The starting design was a nanobody modelled against a largely helical patch of a calponin-homology (CH) domain-containing protein from Dictyostelia.

Target: MSKNTYDPNYNFGLDADLAAKREATYDKSLEDTTRQWVEGIVGEKVEGDFFEGIRNGIYLCKLGNKIKPGSCKSTVSKMPFVLMENINSFLNFCKSLGVATTDLFMTVDLWELQNKNQVIQTLQAVKRITSGSKPAGRTAPSQPTTSTQFCGNCGNKATPGANFCGSCGNKI

Starting binder: QVQLQESGGGLVQPGGSLRLSCAASGSISGILLMGWYRQPPGKQREWVATIFIYGKIEYADSVKGRFAISRDNAKNTVYLQMNDLKPEDTAVYYCNAVKDMQQSWGQGTQVTVSS

Here is the predicted structure of the unmutated complex.
Amino acid sequence: MSKNTYDPNYNFGLDADLAAKREATYDKSLEDTTRQWVEGIVGEKVEGDFFEGIRNGIYLCKLGNKIKPGSCKSTVSKMPFVLMENINSFLNFCKSLGVATTDLFMTVDLWELQNKNQVIQTLQAVKRITSGSKPAGRTAPSQPTTSTQFCGNCGNKATPGANFCGSCGNKI
Amino acid sequence: QVQLQESGGGLVQPGGSLRLSCAASGSISGILLMGWYRQPPGKQREWVATIFIYGKIEYADSVKGRFAISRDNAKNTVYLQMNDLKPEDTAVYYCNAVKDMQQSWGQGTQVTVSS
């Protein structure tokens, strides 16, 4: 069975509310579009579930290396820290492309499969930068945003200055 | 920095049980995972079990079904319940935490399984 083991006490209270909100606002159509783009760049299909297939970071490093040869380093291992290092290698490549910190996922967002929307947001940002699309004229902050914002659709904390929620992709 | 203190090691007979504890202190905000490694005599340190910030748990194949990792967030403490212990489980057990993609380690606690 490929299902992950988790601590059943972890989802009490607020954490359970966050998980429910993320699931209710998940955009499967955007996942499918993102998967098609990624597979087109890499030239290999992700087998099975998209997130389970990229979870160890190795496929994402292939994506990075197809975009910029030599940009990512990965290691085949069963050790969770090594697999998180694979993911981090891809995230560092994303940073080197100019992906904004507001669009980056954390290694645990992917490894624990608890914030799939943020992973999609990162991949969409890579797609925008590498496909020659200019940054939307208003995506770069022109002034510091002073308030902490929350997405009205998913309830996740929004990065100041963002036009779209990093977790669900909806307009803020 | 993150400081880690292990306890609960000792001498136990084959088939016995022990529970290890690891208390985290210091700058613990932002720890992404905690877990256990072990170093058998004359061997390199090897991974045993990990619990991640959102509760996902992973085990090395050699301990799956015999060891159980758990966490008490109120105490910032991770536990390793070790059941059906075998002589090959003899090792120094180290607690590990990752924050900012940097590892922190405890001093280790000795577990000896001997008849």

In sequential rather than antibody numbering, the binder's CDR2 lay against target Val108, Trp111 and Glu112, while CDR1, CDR3 and framework residues covered target Met79, Pro80, Phe81 and Met84. All structures and changes in affinity described here were computed, not measured.

The first variant carried arginine in place of Met34, which had no stable target contact, and leucine in place of Ile53, which touched target Val108. Per the model, the pair probably boosted affinity. The pose shifted: Leu53 kept Val108 and added a backbone hydrogen bond to target Glu112, while binder Tyr54 gained a hydrogen bond to target Asp109. Arg34 made no lasting contact. A better-seated CDR2 may explain the gain, though neither mutation was tested alone. Both entered the parent sequence, the best design so far.

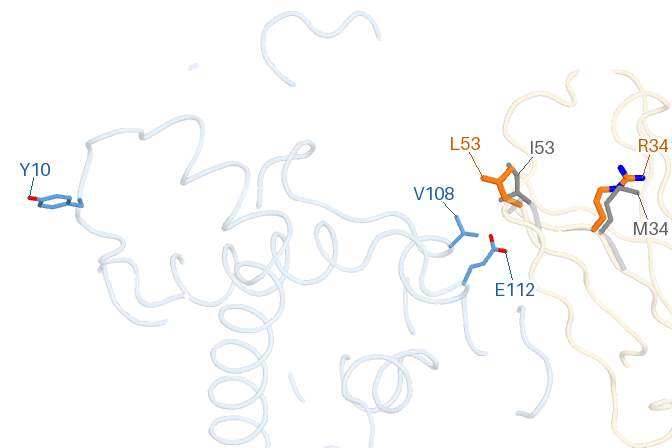
Leucine in place of Ile53 and arginine in place of Met34, with target Tyr10, Val108 and Glu112 (old side chains gray, new orange, target blue). Here and below, any dashes link polar atoms that lie close in one sampled model; a bond that most other predictions lack is treated as absent in the text.

Next came histidine in place of Tyr54, which contacted target Val108, Asp109, Glu112 and Gln114, and methionine in place of Gln103, which touched target Phe81. Together they severely compromised predicted affinity. No reliable pose emerged, so loss of the tyrosine's bond to Asp109 was only a possible cause.

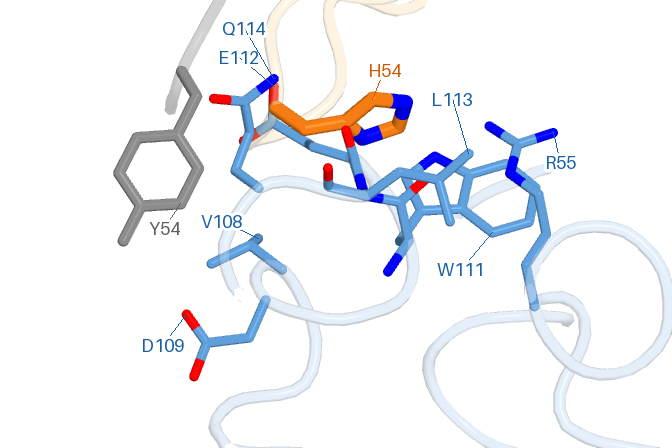
Histidine in place of Tyr54, overlaid on the parent pose beside target Val108, Asp109 and Glu112.

Asparagine in place of Tyr54 was then paired with isoleucine in place of Val98, a CDR3 neighbour of target Phe81. This variant was predicted to bind far more weakly than the parent sequence. Its placement was uncertain, but asparagine may have been too small to substitute for the ring.

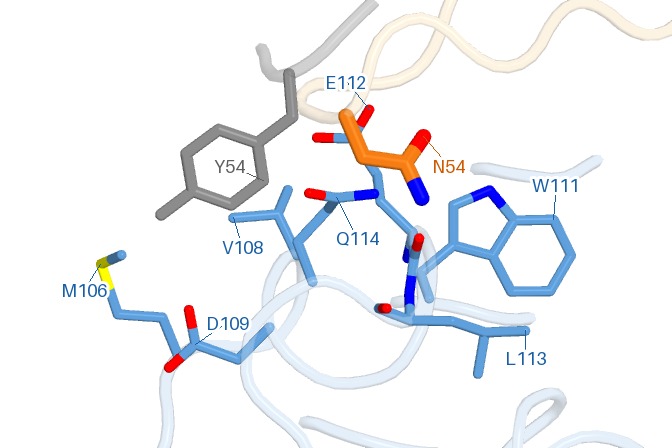
Asparagine in place of Tyr54, overlaid on the parent pose beside target Val108, Asp109 and Gln114.

Tyrosine in place of Phe52 added a hydroxyl to a ring nestled among target Pro80, Met84, Trp111 and Glu112. With it, the binder was expected to underperform the parent sequence. Tyr52 hydrogen-bonded to Trp111 but lost Pro80, suggesting that a polar tip disturbed this largely nonpolar fit.

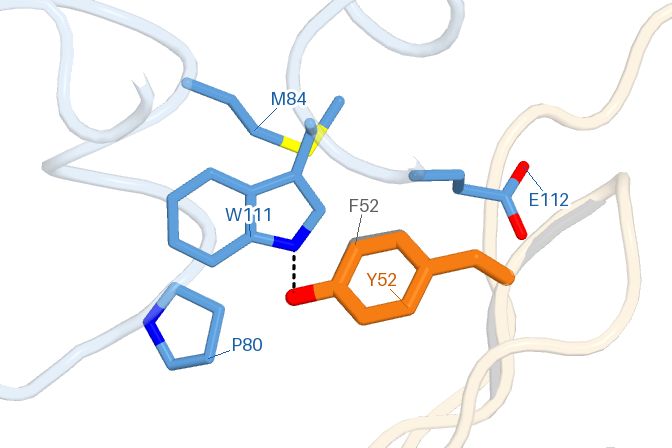
Tyrosine in place of Phe52 among target Pro80, Met84 and Trp111, with the parent overlaid on the new pose.

Arginine in place of Tyr59 altered a CDR2 position with no persistent target contact. The model indicated that this probably raised affinity. Arg59 only grazed target Thr5, too little to explain the gain. The mutation joined the parent sequence.

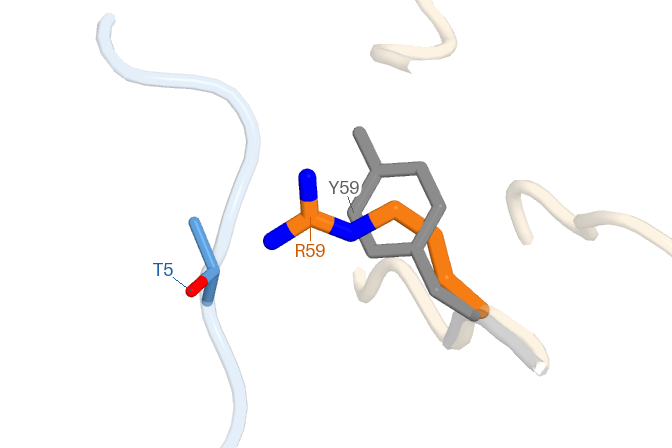
Arginine in place of Tyr59 near target Thr5, with the parent overlaid on the new pose.

Phenylalanine in place of Lys56 accompanied leucine in place of Glu58. The lysine had contacted target Asn4, Tyr6 and Glu112 near the like-charged Arg55; the glutamate had hydrogen-bonded to target Asn4 and touched Trp111. Computed affinity fell sharply. No dependable pose was found, perhaps because this edge of the site needed polar partners.

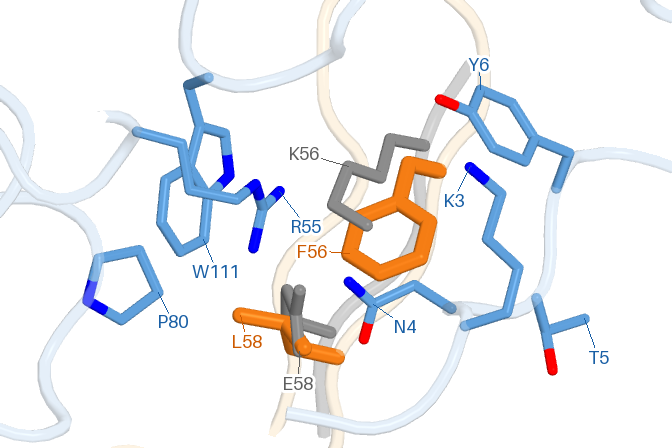
Phenylalanine in place of Lys56 and leucine in place of Glu58, overlaid on the parent pose near target Asn4, Tyr6 and Arg55.

Valine in place of Leu33 shortened a CDR1 side chain that brushed target Met84. Against the parent sequence, the variant was modelled as the weaker binder. Both Val33 and binder Leu32 now rested against Met84, so the contacts did not account for the loss.

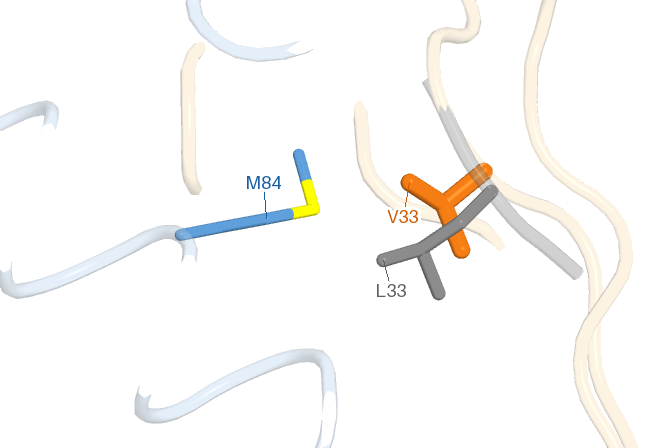
Valine in place of Leu33 beside target Met84.

Arginine in place of Phe52, the ring between target Met84 and Trp111, was combined with tyrosine in place of Gly55, whose backbone hydrogen-bonded to target Asp7 and Glu112. The binder was then expected to fall far short of the parent sequence. It could not be placed reliably; buried charge and crowding were both plausible causes.

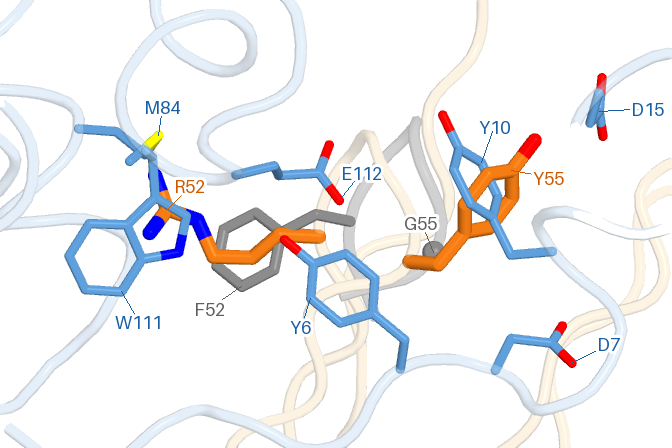
Arginine in place of Phe52 and tyrosine in place of Gly55, overlaid on the parent pose near target Asp7, Met84 and Trp111.

Alanine in place of Gly55 added just a methyl group at that hydrogen-bonding position. According to the model, it probably lowered affinity. Ala55 kept the bond to target Glu112 but lost the one to Asp7, while binder Leu32 and Leu33 settled against target Met84. The turn may have needed glycine's small size or backbone freedom.

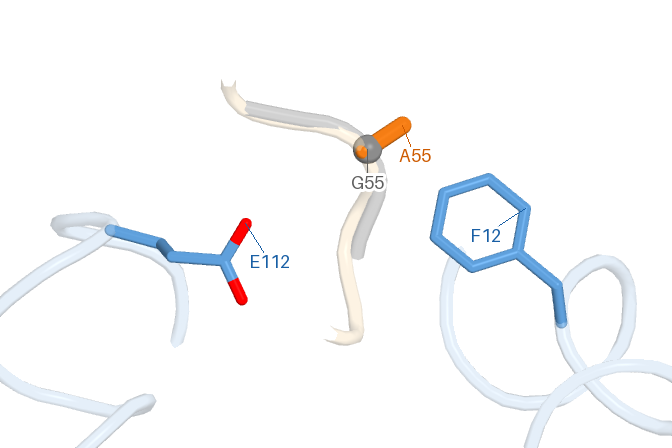
Alanine in place of Gly55 near target Phe12 and Glu112, with the parent overlaid on the new pose.

Glutamate in place of Lys56, near target Arg55, came with glutamine in place of Ile57, which paired backbone to backbone with target Thr5. These mutations greatly reduced predicted affinity and left the pose unresolved. Reversing the charge might have relieved repulsion, but any such benefit was apparently outweighed.

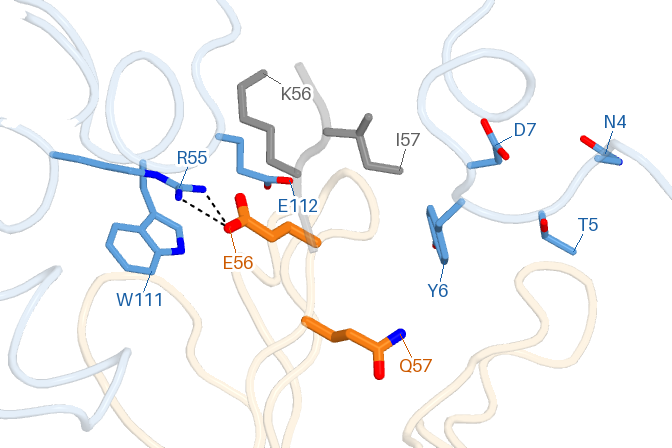
Glutamate in place of Lys56 and glutamine in place of Ile57, near target Thr5, Tyr6 and Arg55.

Isoleucine in place of Leu32 moved the branch point of a CDR1 side chain touching target Val108. The variant was predicted to bind much more tightly than the parent sequence. Ile32 lay against target Met84 instead. Leucine had also reached Met84 in less favorable variants, so isoleucine's shape perhaps mattered more than the contact itself. The mutation was carried forward.

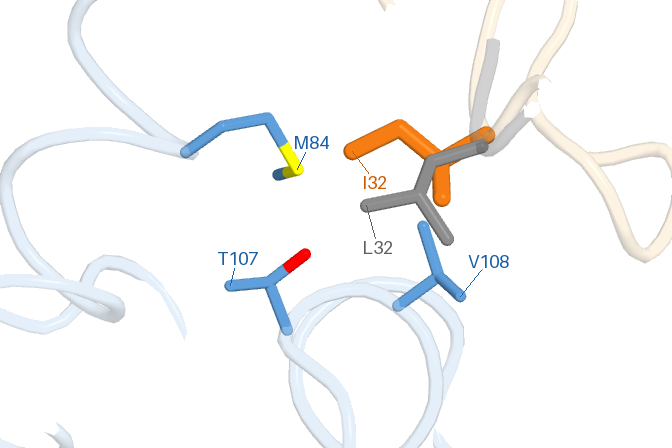
Isoleucine in place of Leu32, with target Met84, Thr107 and Val108.

Phenylalanine in place of Lys56, which now contacted target Tyr6, Arg55, Trp111 and Glu112, was tried with glutamate in place of Gln103, beside target Phe81. With both included, the binder was expected to trail the parent sequence by a wide margin. No credible pose resulted; losing lysine or putting charge against Phe81 could each have contributed.

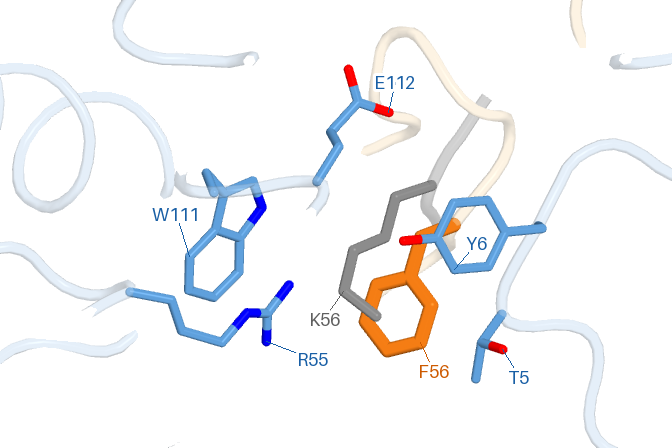
Phenylalanine in place of Lys56, overlaid on the parent pose near target Tyr6, Arg55 and Trp111.

Another variant put valine in place of both Tyr54, the partner of target Asp109, and Ile57, which lay along target Thr5 and Tyr6. Per the model, affinity probably dropped steeply. The binding geometry was uncertain, but the smaller side chains may have left gaps.

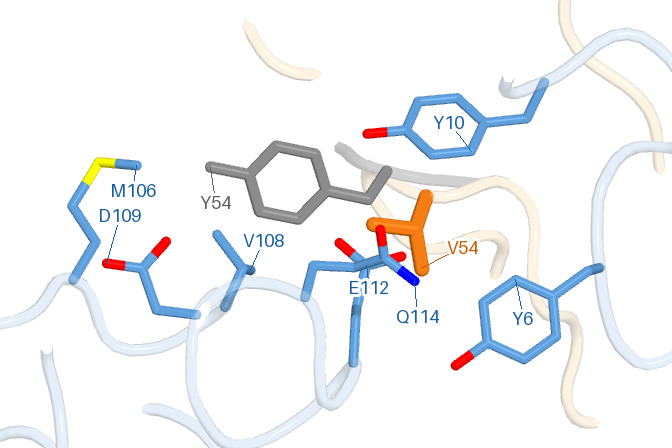
Valine in place of Tyr54, overlaid on the parent pose beside target Val108, Asp109 and Gln114.

Tyrosine in place of Phe52 and histidine in place of Tyr54 changed both rings contacting target Val108 and Glu112. Introduced together, they gave a much poorer computed affinity, without a trustworthy pose. Tyr52 alone had cost less in an earlier parent sequence, suggesting that His54 added to the damage.

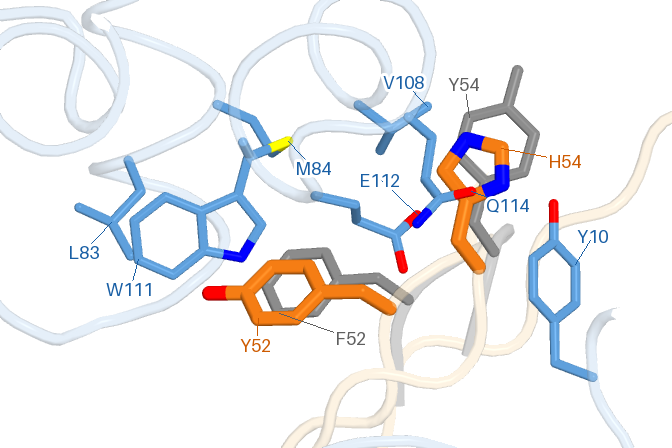
Tyrosine in place of Phe52 and histidine in place of Tyr54, overlaid on the parent pose near target Met84, Val108 and Glu112.

Phenylalanine in place of Tyr54, beside target Asp109, was paired with isoleucine in place of Met101, which spanned target Phe81, Met84, Glu85 and Asn88. Modelled binding was far weaker than for the parent sequence, and no pose was convincing. Either the missing hydroxyl or the loss of methionine's flexible reach could have been responsible.

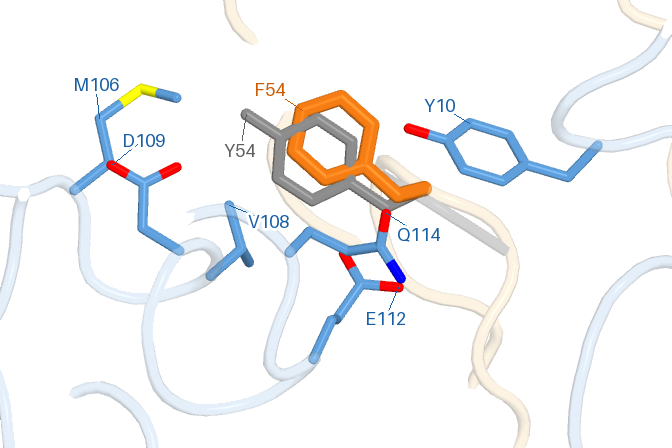
Phenylalanine in place of Tyr54, overlaid on the parent pose beside target Val108, Asp109 and Glu112.

Leucine in place of Phe52 removed the ring touching target Pro80, Met84, Val108, Trp111 and Glu112. With this mutation, the binder was expected to underperform the parent sequence badly. It had no well-defined pose, which suggested that hydrophobicity alone could not replace a broad, flat ring.

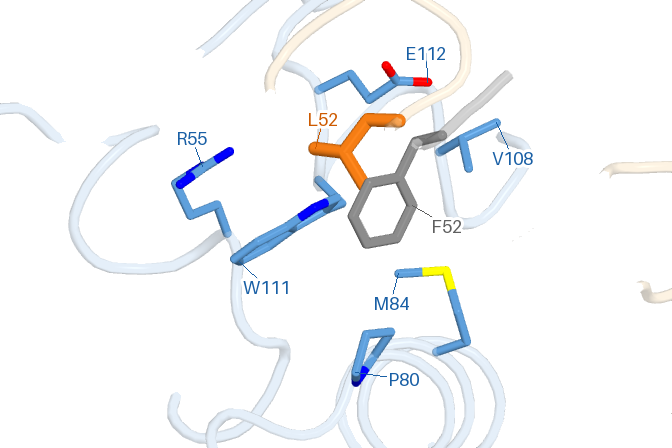
Leucine in place of Phe52, overlaid on the parent pose among target Pro80, Met84 and Trp111.

The best design combined Ile32, Arg34, Leu53 and Arg59, had a confidently modelled interface, and was predicted to bind far better than the starting design.

Final binder: QVQLQESGGGLVQPGGSLRLSCAASGSISGIILRGWYRQPPGKQREWVATIFLYGKIERADSVKGRFAISRDNAKNTVYLQMNDLKPEDTAVYYCNAVKDMQQSWGQGTQVTVSS

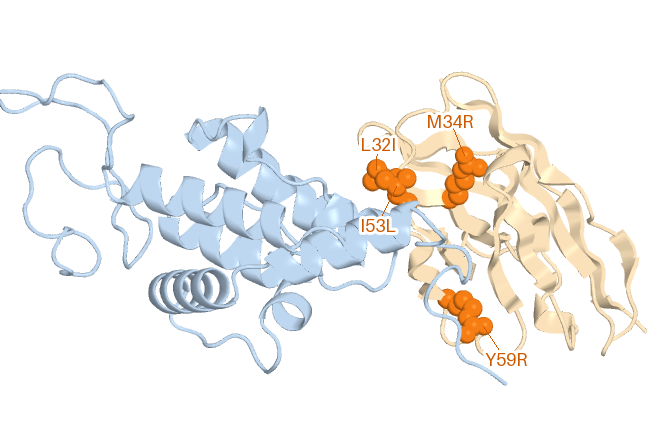
The final complex, with the target pale blue, the binder pale orange and mutated side chains as orange spheres.

Overall, the predictions favored an interface built on CDR2: phenylalanine at binder position 52 against target Met84 and Trp111, tyrosine at 54 reaching target Asp109, and glycine at 55. The backbone of binder residues 53 to 56 held target Glu112, while Gly55 and Ile57 paired with the target's N-terminal loop. Around target Met84, the predictions preferred isoleucine at binder position 32 and leucine at 33, with binder Val98, Met101 and Gln103 covering target Phe81. Binder Arg59 and the pairing of Arg34 with Leu53 were also favored, for less certain reasons.

The mutations to avoid, by the same predictions, were tyrosine or leucine at 52, alanine at 55 and valine at 33. Every variant replacing binder Tyr54 or Lys56 also fared far worse, although each carried a second mutation that may have shared the blame.